# Tuning a nanobody against a Fic protein

The starting design was a 113-residue nanobody (VHH) modelled against a largely helical patch of the cell filamentation protein Fic from Pseudomonadota.

Target sequence: MLDAVENTSVWTCRKIKAIVGLMEETINNVKAKLPKVYSRELIELLFVQPYCRIVNLVDEGIAKRQTASEYLKKLVSENILKEIEVGREKIYINIRFCEPKKLQDVKLS

Starting nanobody: EVQLVESGGGVVQPGGSLRLSCVASRIDFGFNLYAWYRQTPGNQRDWLATIFFSGSKRYADSVKGRFTVSRDNAKNTVYLQMNSLRPEDTALYYCRDIRYGYWGQGTLVTVSS

Modelled complex:
Amino acid sequence: MLDAVENTSVWTCRKIKAIVGLMEETINNVKAKLPKVYSRELIELLFVQPYCRIVNLVDEGIAKRQTASEYLKKLVSENILKEIEVGREKIYINIRFCEPKKLQDVKLS
Amino acid sequence: EVQLVESGGGVVQPGGSLRLSCVASRIDFGFNLYAWYRQTPGNQRDWLATIFFSGSKRYADSVKGRFTVSRDNAKNTVYLQMNSLRPEDTALYYCRDIRYGYWGQGTLVTVSS
């Protein structure tokens, strides 16, 4: 049994078994509140990384840049994501997947 | 150490087919997304396709209908089936995992008469 003792991320992340349940809940929530934003692929992307950027949605074929930005903003407005500014970039954190432990560890580069 | 190893590249005539493989090692394969990219000299890597862990797939317009991405979780392997190949498909093809962001070393595909 491997113990993830040392690889604590900036956030406390859920175990994979719990993630499937959280993902299904998020799917239902987004379908209900933001049906035009919803796609399975978007939700999967949000649950494979602790955070994402607009470019991540573009690079995985979810949406073009302007639409991807609109999707992320709408997800923030529904408290599914949290927006954090790091330098000149915006990073979007999946609240249900990870919860911040310490904000000082969010700085990238 | 995590490795993504692409294979299956080679020389093929226009209209031909190739199947690329990407074997992932020392990575938790199942809860992850995988993507294929390609690169020509002097250019940035171009996204081609992504396979999601549910089996859903997204493709760039330039390859839609000709390329099919798939995965075999039991073999820790991602595939790219390339049909109806054209000279402009000549490139170095890369596999990437999306969760951690690792890249393979690439496999060369040459489409020429």

Numbering runs sequentially along each chain, without an antibody scheme. Every structure here was computed, and every verdict on binding comes from a prediction rather than a measurement.

The binder's CDR1 laid Phe31 and Leu33 on a hydrophobic patch around target Val48. CDR2 faced target Glu41, Glu44 and Glu60, framework Trp47 covered target Asp59 to Gly61, and CDR3 reached target Val48, Gln49 and Glu60. Each design added swaps to the parent, meaning the best design so far.

## Around target Glu44 and Val48

The first design paired S54A with R99V. Binder Ser54 had hydrogen-bonded to target Glu44, while Arg99 lay against target Val48 and bonded to its backbone. When it came to this pair, predicted binding got far worse. The nanobody shifted pose, leaving Ala54 without a steady partner and Val99 against target Pro50 and Cys98. Either lost anchor could have allowed the move.

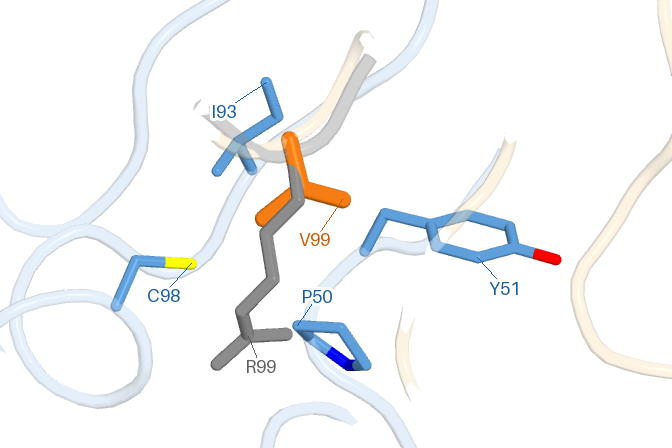
R99V near target Pro50 and Cys98, with the old binder overlaid on the new pose (old side chain gray, new orange, target residues blue). The close-ups each come from a single predicted structure, whose polar contacts are dashed; the discussion ignores those that don't recur across predictions.

Next came L33S and S54T, changing the leucine on target Leu45 and Val48 and the serine bonded to target Glu44. This binder was a far weaker predicted hit than the parent. It could not be placed reliably, so its contacts are unknown. Serine probably covers too little of the patch leucine had filled, though Thr54 may have contributed.

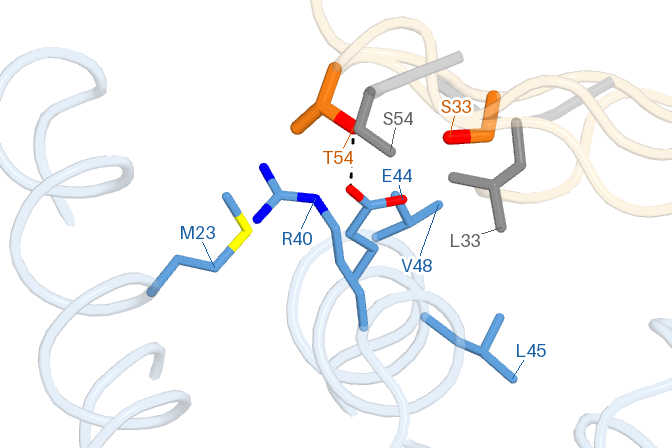
S54T and L33S beside target Glu44, Leu45 and Val48.

L33K and S54R revisited those contacts, joined by A35V at an alanine that grazed target Glu60. Benchmarked against the parent, the variant ranked far lower for predicted binding. No dependable pose emerged. Positive charge might seem suited to this acidic face, but Lys33 would have inherited hydrophobic neighbours, a plausible cost.

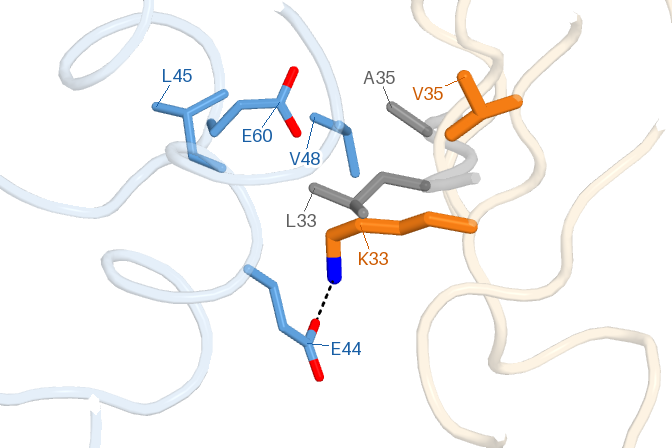
L33K and A35V with target Leu45, Val48 and Glu60.

## CDR2 and the target's glutamates

Another design combined F53W, R58K and I98V. Binder Phe53 had touched target Met23, Glu44 and Val48. Arg58 had a salt bridge to target Glu41 and a hydrogen bond to the Gly61 backbone, and Ile98 met target Gln49 and Glu60. Predicted affinity worsened. Trp53 traded Val48 for Val20, Val98 changed little, and Lys58 lost both polar links. Lysine lacks arginine's broad, hydrogen-bonding guanidinium group, which may explain the drop.

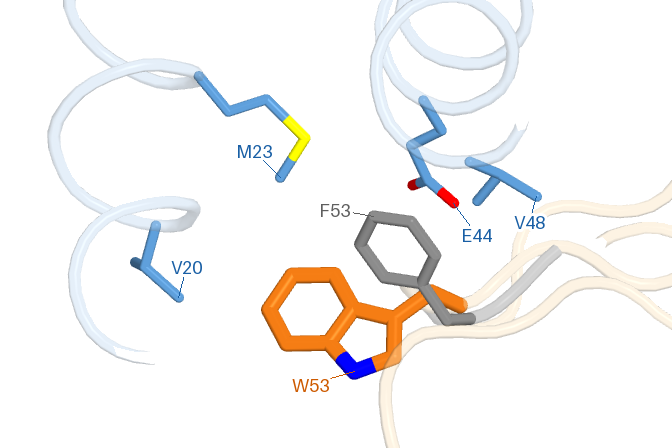
F53W among target Val20, Met23, Glu44 and Val48.

A35S, F52E and F53E altered the alanine near target Glu60, the Phe52 ring against target Glu41, Glu44 and Ile62, and its neighbour Phe53. The sequence containing them was predicted to bind more loosely. In a different pose, Glu52 met target Tyr51 and Arg53, Glu53 had no lasting contact, and Ser35 brushed target Val86. The acidic site probably repelled the added glutamates.

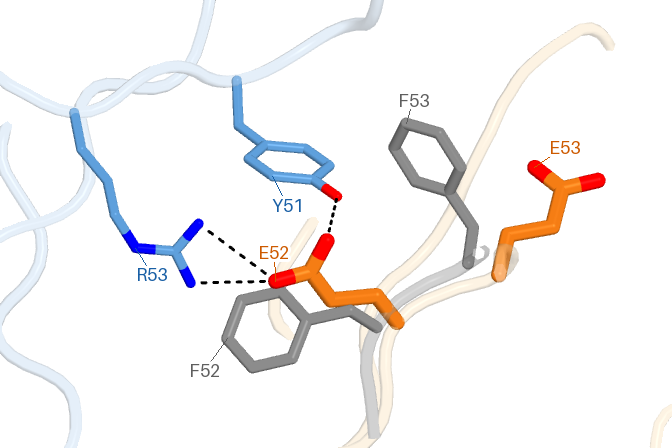
F52E and F53E with target Tyr51 and Arg53, the old binder overlaid on the new pose.

K57R changed a lysine with no steady target contact, and R99N replaced the arginine at target Val48. In this variant, the modelled bond with the target was far weaker than in the parent. Its placement was uncertain. Since only Arg99 had been engaged, the much shorter asparagine is the likelier cause.

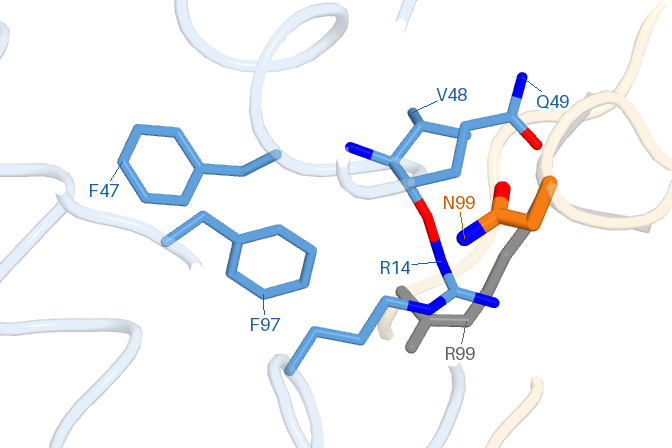
R99N near target Phe47, Val48 and Gln49.

Then came D28I, at an aspartate with no regular target partner, and S56T, at a serine resting against target Glu41. With these swaps, predicted binding got better, and this design became the parent. Thr56 added a hydrogen bond to Glu41, while Ile28 stayed out of contact. Binder Phe31 gained target Met23, and Phe53 shifted toward target Val20. Threonine's branch may steady its hydroxyl, although removing Asp28's charge could also have helped.

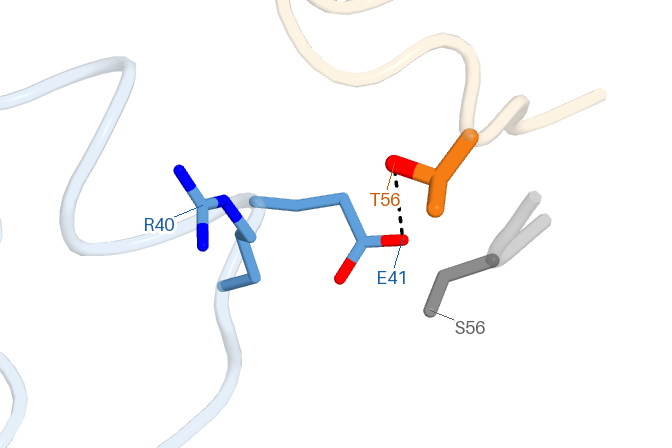
S56T beside target Arg40 and Glu41.

Y34F and I98T followed. Binder Tyr34 had no steady contact, and Ile98 now touched target Val48, Gln49 and Glu60. This binder was a stronger predicted hit and took over as parent. Thr98 kept those neighbours and hydrogen-bonded to Glu60, Phe34 stayed off the target, and Phe53 regained its original contacts. Threonine plausibly suits this mixed surface by offering both a methyl and a hydroxyl, but neither swap was tested alone.

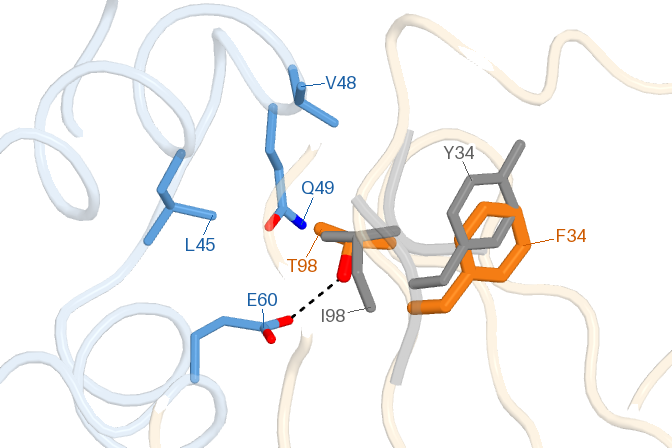
I98T and Y34F with target Val48, Gln49 and Glu60.

The next design carried F53M, S54A and K57G. Binder Phe53 had lain against target Met23, Glu44 and Val48, Ser54 had bonded to Glu44, and Lys57 had skimmed target Glu41. Benchmarked against the parent, it ranked higher for predicted binding, and all three swaps were carried forward.

Met53 and Ala54 kept their backbone hydrogen bonds to Glu44, Ala54 touched target Arg40, and Gly57 made no steady contact. Binder Thr98 gained a backbone bond to target Gln49. The contacts do not clearly explain the gain, but the Ser54 hydroxyl was dispensable here, which casts suspicion on R99V in the first design.

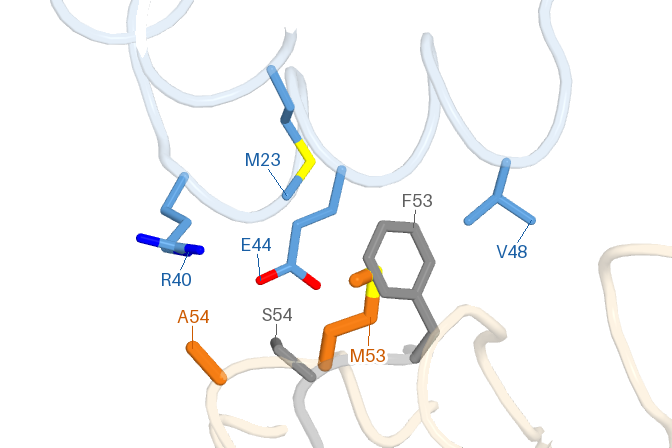
F53M and S54A near target Met23, Arg40, Glu44 and Val48.

## The hydrophobic patch and target Glu60

L33Y, T56F and R99L changed the leucine on target Leu45 and Val48, the threonine bonded to target Glu41, and the arginine now against target Trp11 and Val48. Predicted affinity worsened sharply. No trustworthy pose was found. Two new rings may have crowded the interface, and phenylalanine cannot replace threonine's hydrogen bond.

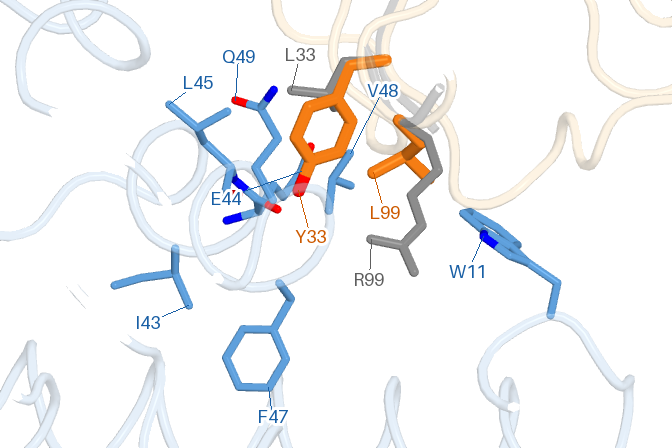
R99L and L33Y near target Trp11, Leu45 and Val48, the variant overlaid on the earlier pose.

T50K and T98D replaced two threonines that both hydrogen-bonded to target Glu60. This sequence was predicted to bind far more loosely. Lys50 formed a salt bridge with Glu60, but Asp98 put a negative charge beside it. Binder Phe31 also lost target Phe47 and Val48, and Leu33 lost target Leu45. Repulsion and disturbed packing apparently outweighed the new ion pair.

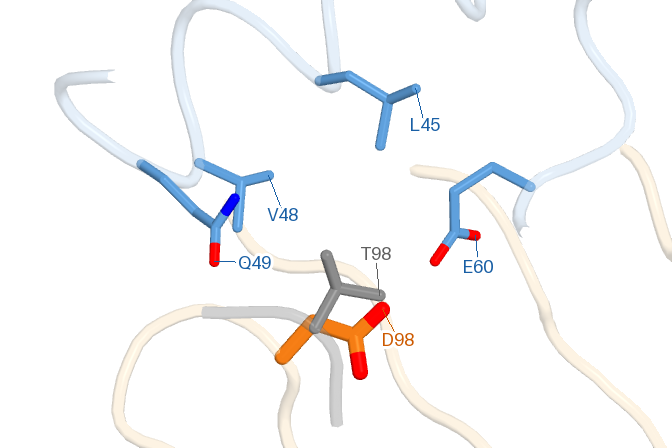
T98D beside target Val48, Gln49 and Glu60.

T50N and R99P altered one of those threonines and the arginine on target Trp11 and Val48. The modelled bond with the target was far weaker than the parent's. Asn50 still hydrogen-bonded to Glu60 but no longer nestled against it, and Pro99 kept only Val48. Binder Trp47 lost its bond to the target Asp59 backbone. Proline's short reach and rigid backbone may both have hurt.

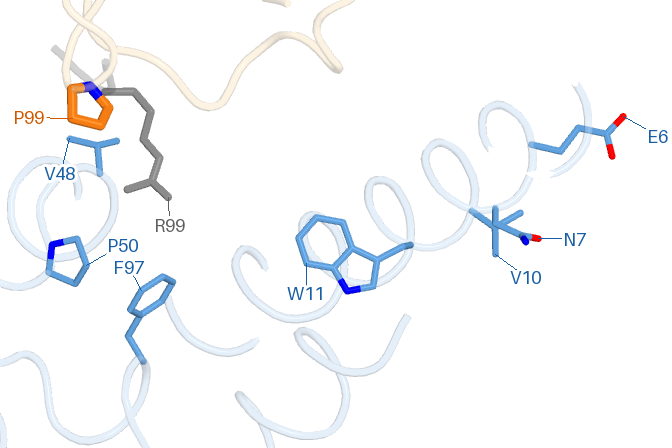
R99P near target Trp11 and Val48.

R99P appeared again with F31T and T50A. Besides the Arg99 and Thr50 contacts, this involved binder Phe31, nested among target Trp11, Ile16, Ile19, Val20, Phe47 and Val48. Here, predicted binding got far worse. The pose was unresolved. Threonine probably underfills that pocket, and alanine has no hydroxyl for Glu60.

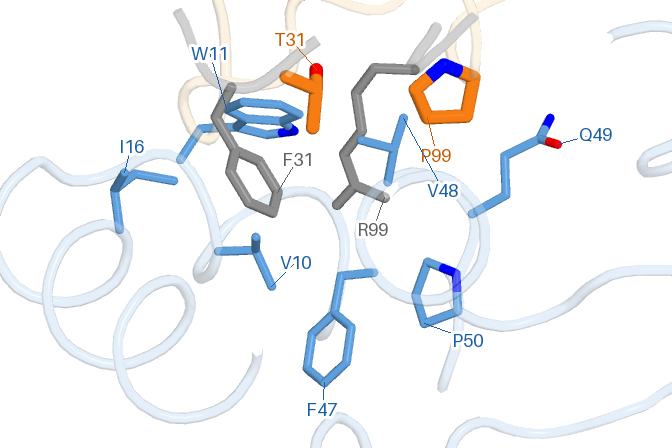
F31T and R99P near target Trp11, Ile16, Phe47 and Val48, the variant overlaid on the earlier pose.

F31H changed the same pocket residue, alongside T98V at the threonine bonded to target Gln49 and Glu60. This binder was a far weaker predicted hit. It too lacked a reliable placement. Histidine keeps a ring but is probably too polar for those surroundings, while valine mimics threonine's shape without its hydroxyl.

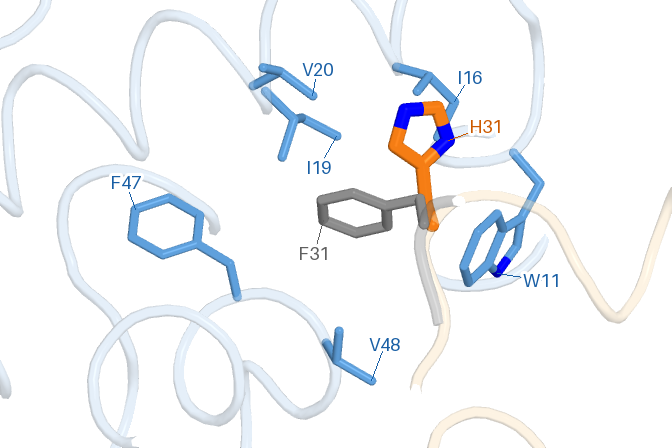
F31H among target Trp11, Ile16, Ile19 and Phe47, the variant overlaid on the earlier pose.

## The target's Gly61 loop and its surroundings

T98V was then paired with R58N. Binder Thr98 had bonded to target Gln49 and Glu60, and Arg58 had linked target Glu41 with the backbones of Gly61 and Ile62. Against the parent, the variant ranked far lower for predicted binding. Asn58 held only Gly61, and Val98 touched Gln49 and Glu60 without hydrogen bonds. The combined polar losses probably explain it.

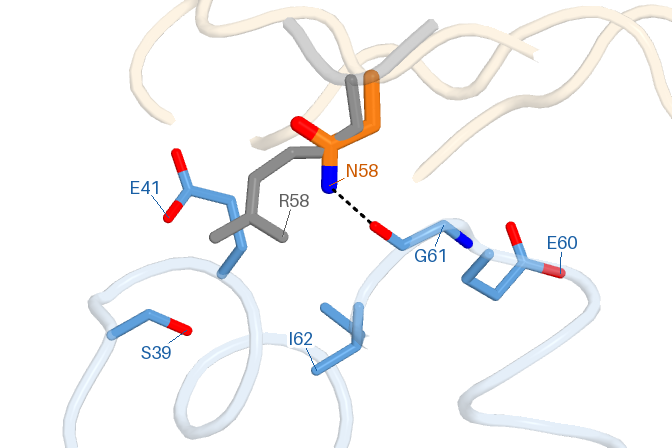
R58N near target Glu41, Gly61 and Ile62.

I28T, L33Y and R58K changed the uninvolved Ile28, the leucine on target Leu45 and Val48, and that bridging arginine. Predicted affinity fell steeply. Thr28 remained out of contact, and Tyr33 extended to target Glu44 and Glu60. Lys58 again made no salt bridge or hydrogen bonds, and binder Trp47 lost its bond to target Asp59. Tyrosine's bulk may have added to the cost of losing arginine.

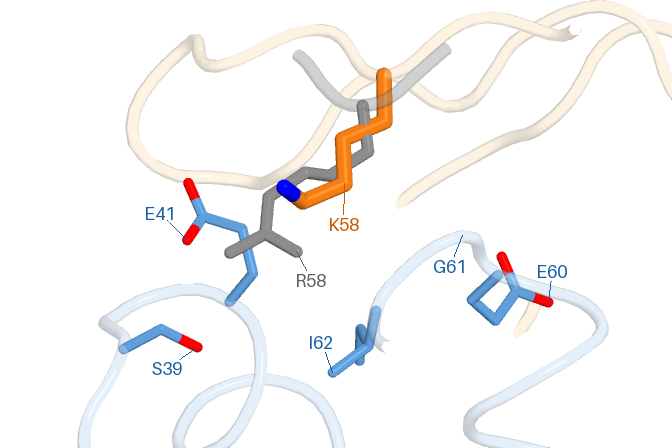
R58K near target Glu41, Gly61 and Ile62.

I28Y, A35P and T98Y replaced the free Ile28, the alanine grazing target Glu60, and the threonine bonded to target Gln49 and Glu60. This sequence was predicted to bind about as tightly as the parent, which was retained. Tyr28 reached target Ile16, and Pro35 met Glu60. Tyr98 lost threonine's hydrogen bonds but spread onto target Leu45 and Asn56, so added packing may have compensated.

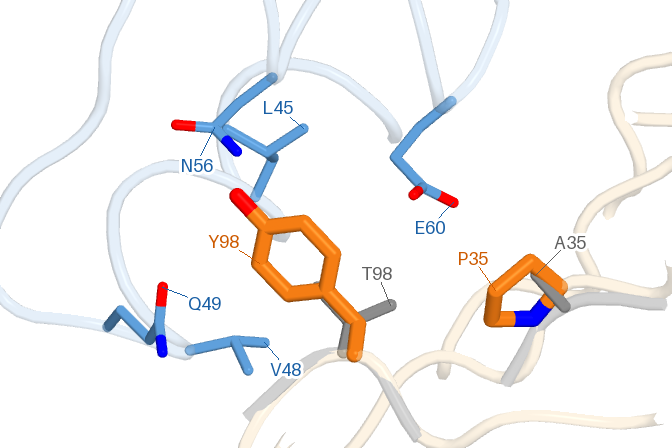
T98Y and A35P with target Leu45, Gln49, Asn56 and Glu60.

F52H and Y100F changed the ring against target Glu41, Glu44 and Ile62, and a tyrosine that only brushed target Asn7. The modelled bond with the target was far weaker than in the parent. No convincing pose was obtained. Phe52 had been much more involved, so smaller, polar histidine is the likelier culprit.

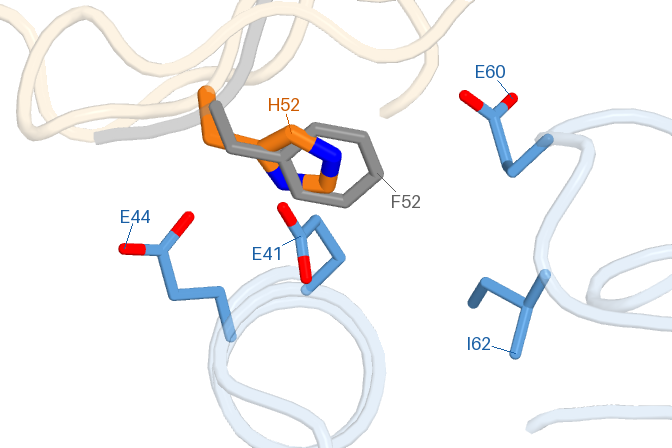
F52H among target Glu41, Glu44, Glu60 and Ile62.

## What this target wants

The best design carried D28I, Y34F, F53M, S54A, S56T, K57G and I98T. It was predicted to bind far better than the start, with a confidently modelled interface that included a salt bridge from binder Arg96 to target Glu60.

Final nanobody: EVQLVESGGGVVQPGGSLRLSCVASRIIFGFNLFAWYRQTPGNQRDWLATIFMAGTGRYADSVKGRFTVSRDNAKNTVYLQMNSLRPEDTALYYCRDTRYGYWGQGTLVTVSS

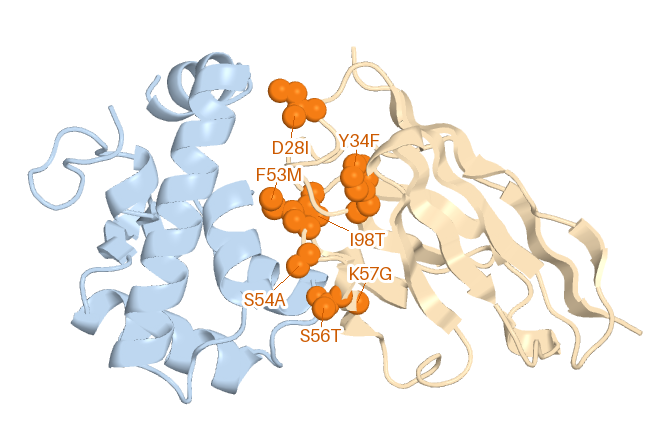
The final complex, target pale blue and binder pale orange, with side chains that differ from the start as orange spheres.

Because swaps always came in groups, single-position lessons are inferences. The predictions favor hydrophobic side chains of the original size at binder Phe31 and Leu33, covering the patch around target Val48, and at Phe52, beside target Ile62. They favor keeping Trp47 on the target's Gly61 loop, Arg58 spanning that loop and Glu41, and Arg99 lying along target Trp11 and Val48.

Against the target's glutamates, they favor small hydrogen-bond donors: binder Thr56 for Glu41, and Thr50 and Thr98 for Glu60, though tyrosine at 98 was tolerated. At binder 53 and 54, the backbone bonds to target Glu44 seem to matter more than the original side chains. Avoid acidic residues facing these glutamates, polar replacements for Phe31, Leu33 or Phe52, and shorter substitutes for Arg58 or Arg99.